# Fitting an antibody to bacilliredoxin STH2395

How does an antibody grip a surface that mixes opposite charges with stretches offering little but backbone? This site on bacilliredoxin STH2395, from Symbiobacterium thermophilum, has arginines, acidic residues and a glycine-rich patch. Covering any polar group there costs water contacts, which the binder must repay.

The target: MDLHMFVPDFQAMREELTRLGFEELRTAEEVQEKLPTAKGVTLLAINSMCGCAGGIARPAAALALRQVKPDHLMTVFAGQDKEATAAARALFPQYPPSSPSFAVLKDGQAVAMIPRSQIEGSDPQTVAQRIVEAVQAARG

The starting antibody Fv: VH: QVQLQESGPGLVKPSETLSLTCTVSGFILKYQSWHWVRQAPGKGLEWLGVIYVSGYTHYNTPFTSRLTISVDTSKNQFSLKLSSVTAADTAVYYCARNGGGGLDHWGQGTLVTVSS VL: EIVLTQSPDFQSVTPKEKVTITCRASQSVEQSLHWYQQKPDQSPKLLIKHADELESGIPSRFSGSGSGTDFTLTINSLEAEDAATYYCQQNFGRTLTFGQGTKLEIK

The structures here are modeled, so read every binding effect as a prediction rather than a measurement. Numbering is sequential along each chain. Antibody residues are marked heavy-chain or light-chain, and unmarked ones belong to the target. Each step mutates the template, the best design so far.

1. Heavy-chain S54Y replaces a serine grazing Gly55. Light-chain E30S replaces a glutamate that salt-bridges Arg89 and hydrogen-bonds to Ser99. True or false: the pair would favor binding? False; predicted binding is far worse, and the template stays. No reliable pose emerges, so blaming the missing charge is only an inference.

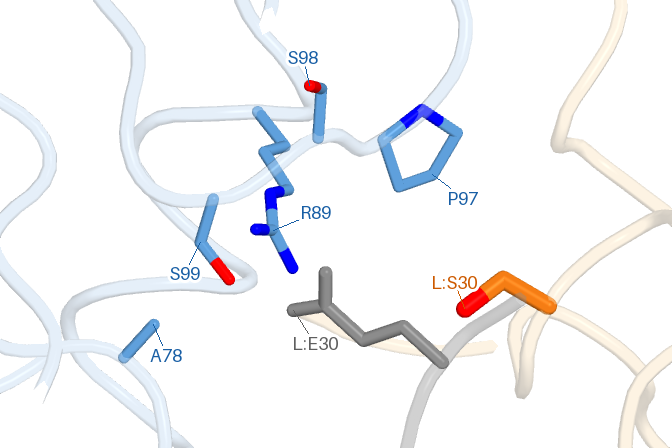
Light-chain E30S near Arg89 and Ser99, with the old side chain gray, the new one orange and target residues blue. Only one of the repeated predictions is pictured each time, with dashes for its possible hydrogen bonds; the text goes by what most predictions agree on, which may be fewer bonds.

2. Heavy-chain N98L and light-chain S32A replace hydrogen-bond partners of Glu120 and Arg116, respectively. Gain, loss, or wash? A large predicted loss, and neither is kept. The antibody cannot be placed with confidence. Nonpolar side chains may leave those charges unsatisfied, though either mutation could be responsible.

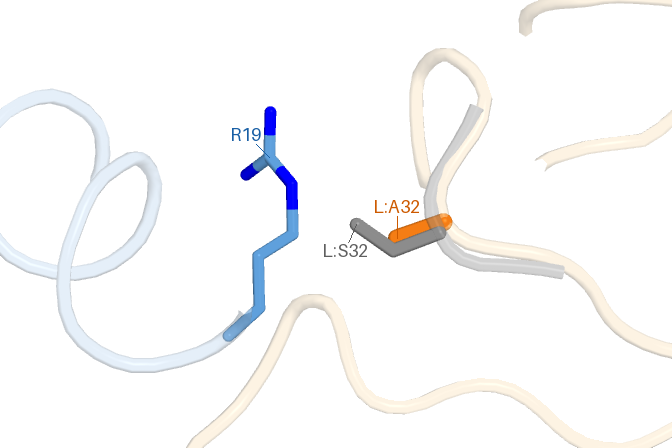
Light-chain S32A near Arg19, with the old binder overlaid on the new pose.

3. Heavy-chain G100H and light-chain H50Y alter residues that only brush Glu120, the glycine also skimming Gly121. Is this a downgrade? No, a large predicted upgrade, and the new template. Heavy-chain His100 rests on Gly121, while light-chain Tyr50 lies against Arg116 and Ser117 and hydrogen-bonds to Glu120. A ring tipped with a hydroxyl plausibly suits that patch, but this step cannot divide the credit.

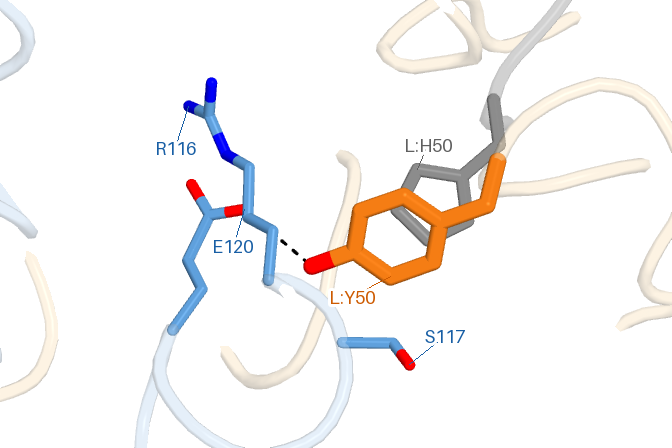
Light-chain H50Y beside Arg116, Ser117 and Glu120.

4. Light-chain N91R changes an asparagine that hydrogen-bonds to Glu120 and, through its backbone, Arg116. Light-chain F92Q changes a ring resting on Gly79. Tighter, looser, or the same? Much looser by prediction, so both are dropped. Light-chain Gln92 bonds to Ser99, but light-chain Arg91 loses Glu120 and light-chain Ser32 loses Arg116. Arginine may be too long here, or repelled by Arg116.

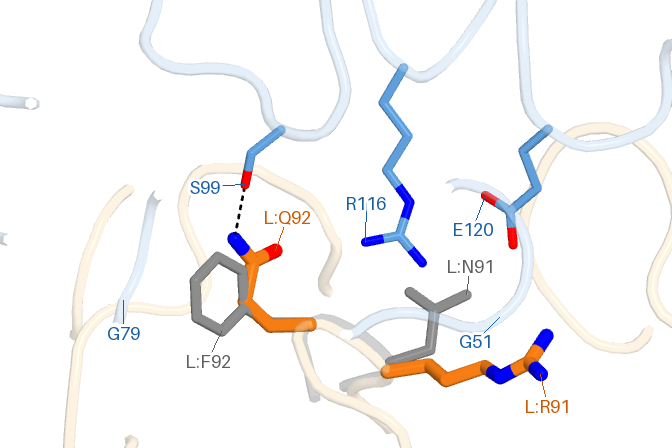
Light-chain N91R and F92Q among Gly79, Ser99, Arg116 and Glu120.

5. Light-chain E30S and N91T replace the partner of Arg89 and Ser99 and a partner of Arg116 and Glu120. True or false: they strengthen binding? False; computed binding is far weaker, and the template stands. With no trustworthy pose to inspect, disruption of both polar networks is only a plausible guess.

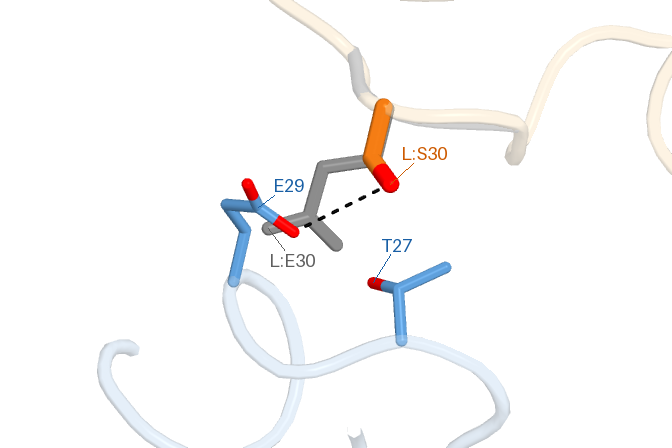
Light-chain E30S near Thr27 and Glu29, with the old binder overlaid on the new pose.

6. Heavy-chain H100G returns the histidine lying on Gly121 to glycine. Does affinity stay where it is? No, predicted affinity increases, and this becomes the template. Glycine merely skims Glu120 and Gly121, so perhaps the loop prefers room or flexibility. Light-chain H50Y is now the only difference from the start, which gives it the credit for step 3.

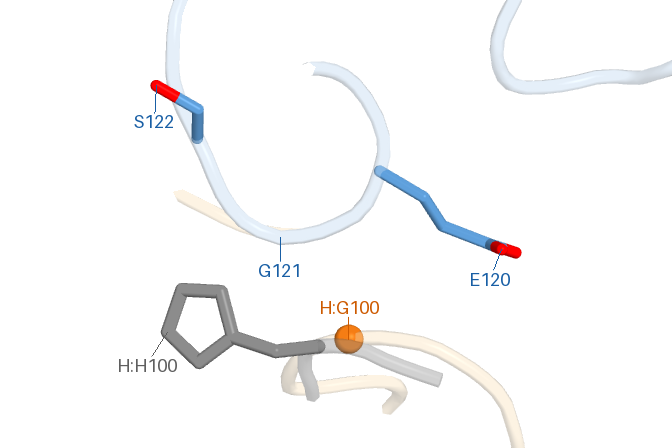
Heavy-chain H100G beside Glu120, Gly121 and Ser122.

7. Light-chain S32N lengthens a side chain hydrogen-bonded to Arg116. True or false: this would favor binding over the template? False; predicted binding is about the same, and serine stays. Asparagine leans against Arg116 instead, and the heavy chain picks up contacts with Asp2, Met5 and Pro124. The serine's bond appears replaceable.

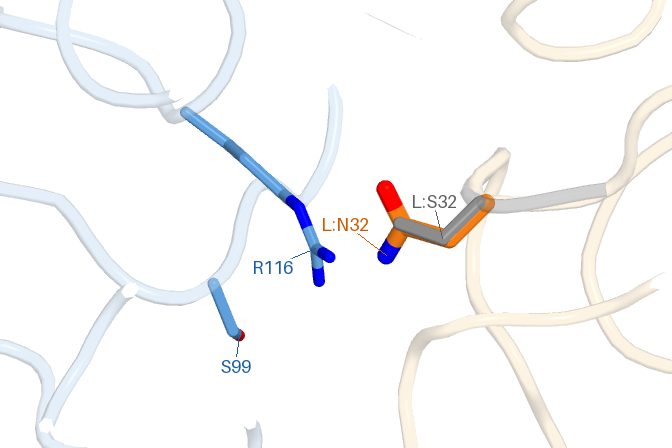
Light-chain S32N beside Ser99 and Arg116.

8. Light-chain E53T replaces a glutamate with no lasting target contact. Gain, loss, or wash? A predicted wash, leaving the template unchanged. Some heavy-chain contacts shuffle, but threonine does not engage the target either, which probably explains the indifference.

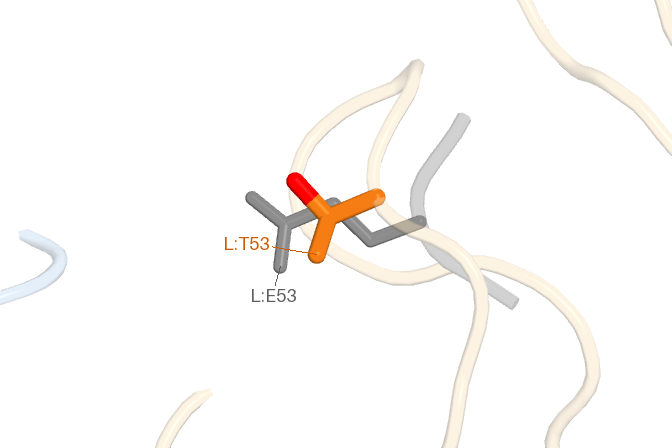
Light-chain E53T, with no target residue close enough to draw.

9. Heavy-chain Y31R replaces a ring against Asp123, and light-chain R94L an arginine against Met49. Should this count as a downgrade? No, a slight predicted upgrade, and both carry forward. Heavy-chain Arg31 lies along Ser122 and Asp123, and light-chain Leu94 meets Pro8. Backbone hydrogen bonds appear from heavy-chain Gln32 to Ser122 and heavy-chain Gly101 to Glu120. Positive charge near aspartate could help, as could leucine against nonpolar proline.

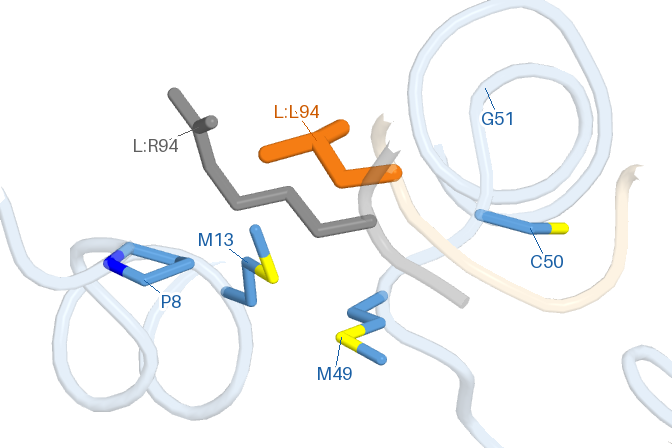
Light-chain R94L among Pro8, Met13 and Met49.

10. Light-chain E30S, on its own, replaces the glutamate touching Arg89, Pro97 and Ser99. What is the verdict: tighter, looser, or the same? Far looser in the prediction, so glutamate stays. Again no dependable pose forms, and this time one mutation suffices. Serine presumably lacks the reach and charge to link Arg89 and Ser99.

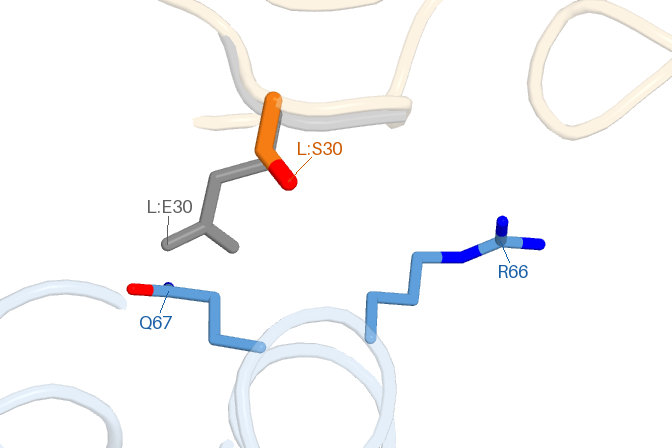
Light-chain E30S near Arg66 and Gln67, with the old binder overlaid on the new pose.

11. Heavy-chain R31Q changes the arginine along Ser122 and Asp123, and heavy-chain Y56T the ring covering Gly51, Gly54 and Gly55. True or false: binding strengthens? False; modeled binding weakens, and neither is kept. Glutamine hydrogen-bonds to Asp123, but threonine makes no steady contact, and heavy-chain Gln32 releases Gly121 and Ser122. Uncovering the glycines is one likely cost.

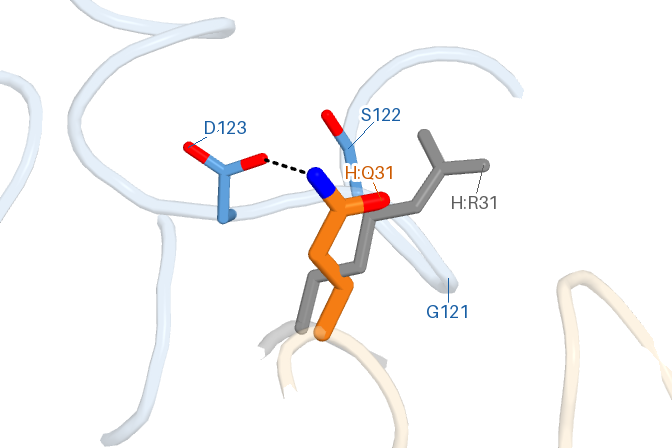
Heavy-chain R31Q beside Gly121, Ser122 and Asp123.

12. Heavy-chain Q32R replaces a glutamine bonded to the backbone of Gly121 and Ser122, while heavy-chain Y56T replaces the ring over the glycine patch. Is affinity intact? No, predicted affinity drops, and the template holds. Arginine keeps Gly121 but not Ser122, threonine disengages, and heavy-chain Tyr52 loses its bonds to Gly51 and Cys52. The threonine shared with step 11 is the natural suspect.

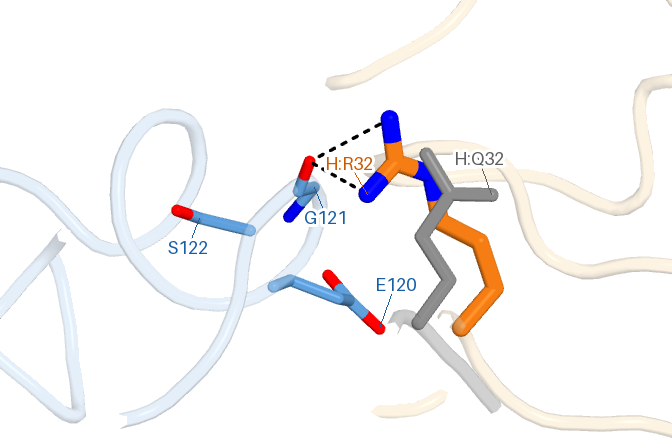
Heavy-chain Q32R beside Glu120, Gly121 and Ser122.

13. Heavy-chain Y56L swaps that same ring for leucine, and light-chain S32Y replaces the serine bonded to Arg116. True or false: these would favor binding? False; they are predicted to disfavor it and are set aside. Leucine reaches only Gly54, perhaps because a branched side chain covers flat backbone poorly. Light-chain Tyr32 touches Arg116 and bonds to Ser98 and Ser99, possibly competing with light-chain Glu30, which loses its bond to the Ser99 backbone.

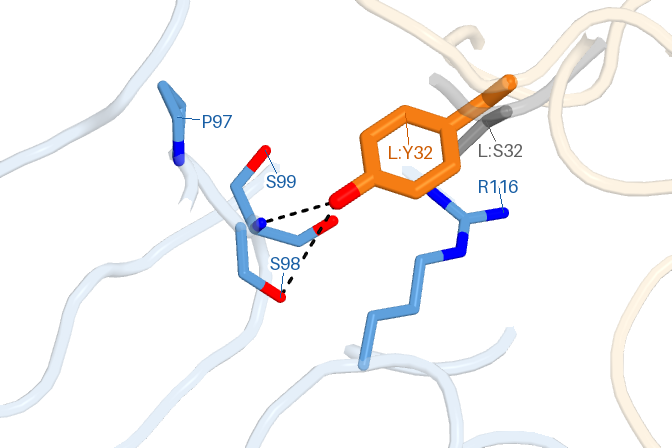
Light-chain S32Y among Pro97, Ser98, Ser99 and Arg116.

14. Heavy-chain N98L and light-chain Y50H change two hydrogen-bond partners of Glu120, the tyrosine also touching Ser117. Gain, loss, or wash? A large computed loss, so the template remains. Histidine still bonds to Glu120 but leaves Ser117. Leucine touches Glu120 without bonding, and heavy-chain Gly101 loses its bond there too. Covering a carboxylate with leucine probably adds to the cost of giving up tyrosine.

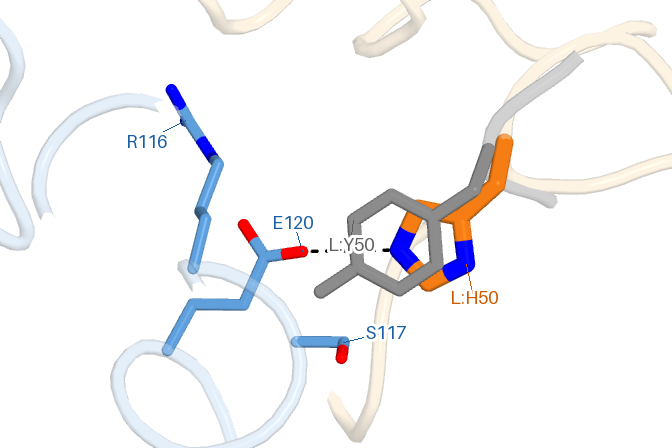
Light-chain Y50H beside Arg116, Ser117 and Glu120.

15. Heavy-chain Y56H puts a smaller ring over the glycine patch, and heavy-chain G99Y enlarges a residue grazing Gly121. Is this variant a downgrade? Yes, a large predicted one, and it is dropped. Histidine scarcely reaches the patch. The new tyrosine settles on Gly121 as heavy-chain Gln32 loses its hold there, suggesting crowding.

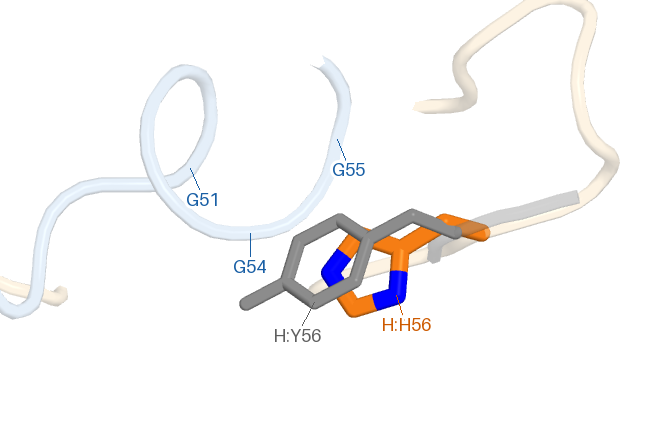
Heavy-chain Y56H beside Gly51, Gly54 and Gly55.

16. Light-chain Q31L changes a residue brushing Pro96, and light-chain G93I one skimming Met49, Cys50 and Gly51. Tighter, looser, or the same? Looser, as modeled, and neither is kept. The new leucine only grazes Pro96 and Pro97. Isoleucine presses on Met49, while light-chain Leu94 trades Pro8 for Met49 and Gly51. These contacts do not clearly explain the decline.

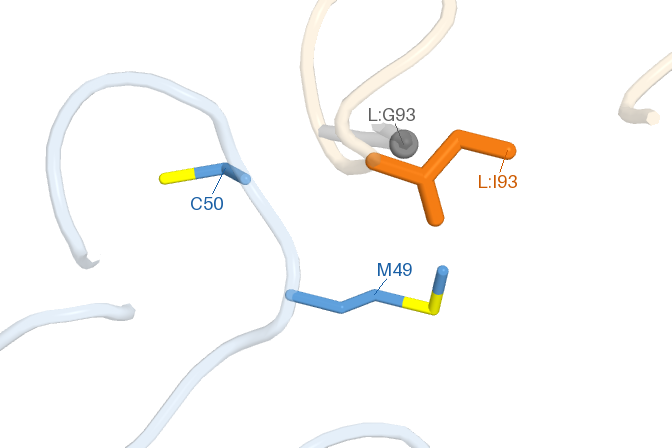
Light-chain G93I beside Met49 and Cys50.

The best design is the template from step 9, carrying heavy-chain Y31R and light-chain H50Y and R94L. It is predicted to bind far better than the start, with a confidently modeled interface.

Its sequence: VH: QVQLQESGPGLVKPSETLSLTCTVSGFILKRQSWHWVRQAPGKGLEWLGVIYVSGYTHYNTPFTSRLTISVDTSKNQFSLKLSSVTAADTAVYYCARNGGGGLDHWGQGTLVTVSS VL: EIVLTQSPDFQSVTPKEKVTITCRASQSVEQSLHWYQQKPDQSPKLLIKYADELESGIPSRFSGSGSGTDFTLTINSLEAEDAATYYCQQNFGLTLTFGQGTKLEIK

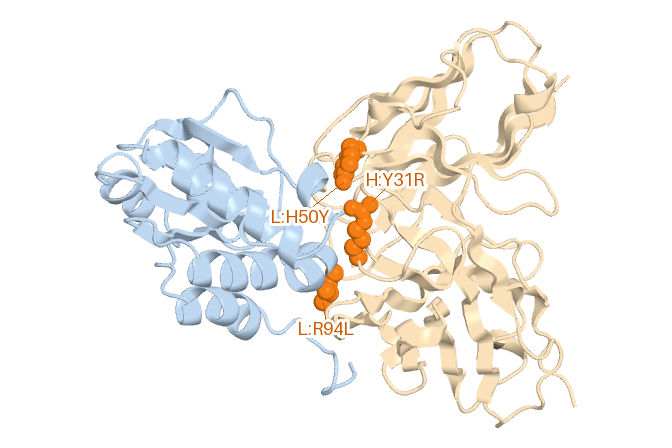
The final complex, target pale blue and binder pale orange, with side chains that differ from the start as orange spheres.

The predictions most clearly favor glutamate at light-chain 30, facing Arg89 and Ser99, and tyrosine at light-chain 50, facing Ser117 and Glu120. They also appear to favor compact amides near Glu120, at heavy-chain 98 and light-chain 91, and a broad ring over the glycines at heavy-chain 56, although these positions change only in pairs. Heavy-chain Tyr52, never mutated, and heavy-chain Gln32 supply hydrogen bonds to target backbone. Heavy-chain Arg31 and light-chain Leu94 together add a little, while light-chain 32 tolerates asparagine and light-chain 53 threonine.

The predictions argue against removing the charge opposite Arg89 or making the partners of Glu120 nonpolar. They also discourage bulk at heavy-chain Gly100 and, less certainly, at heavy-chain Gly99 and light-chain Gly93, where larger side chains touch the target without improving predicted binding.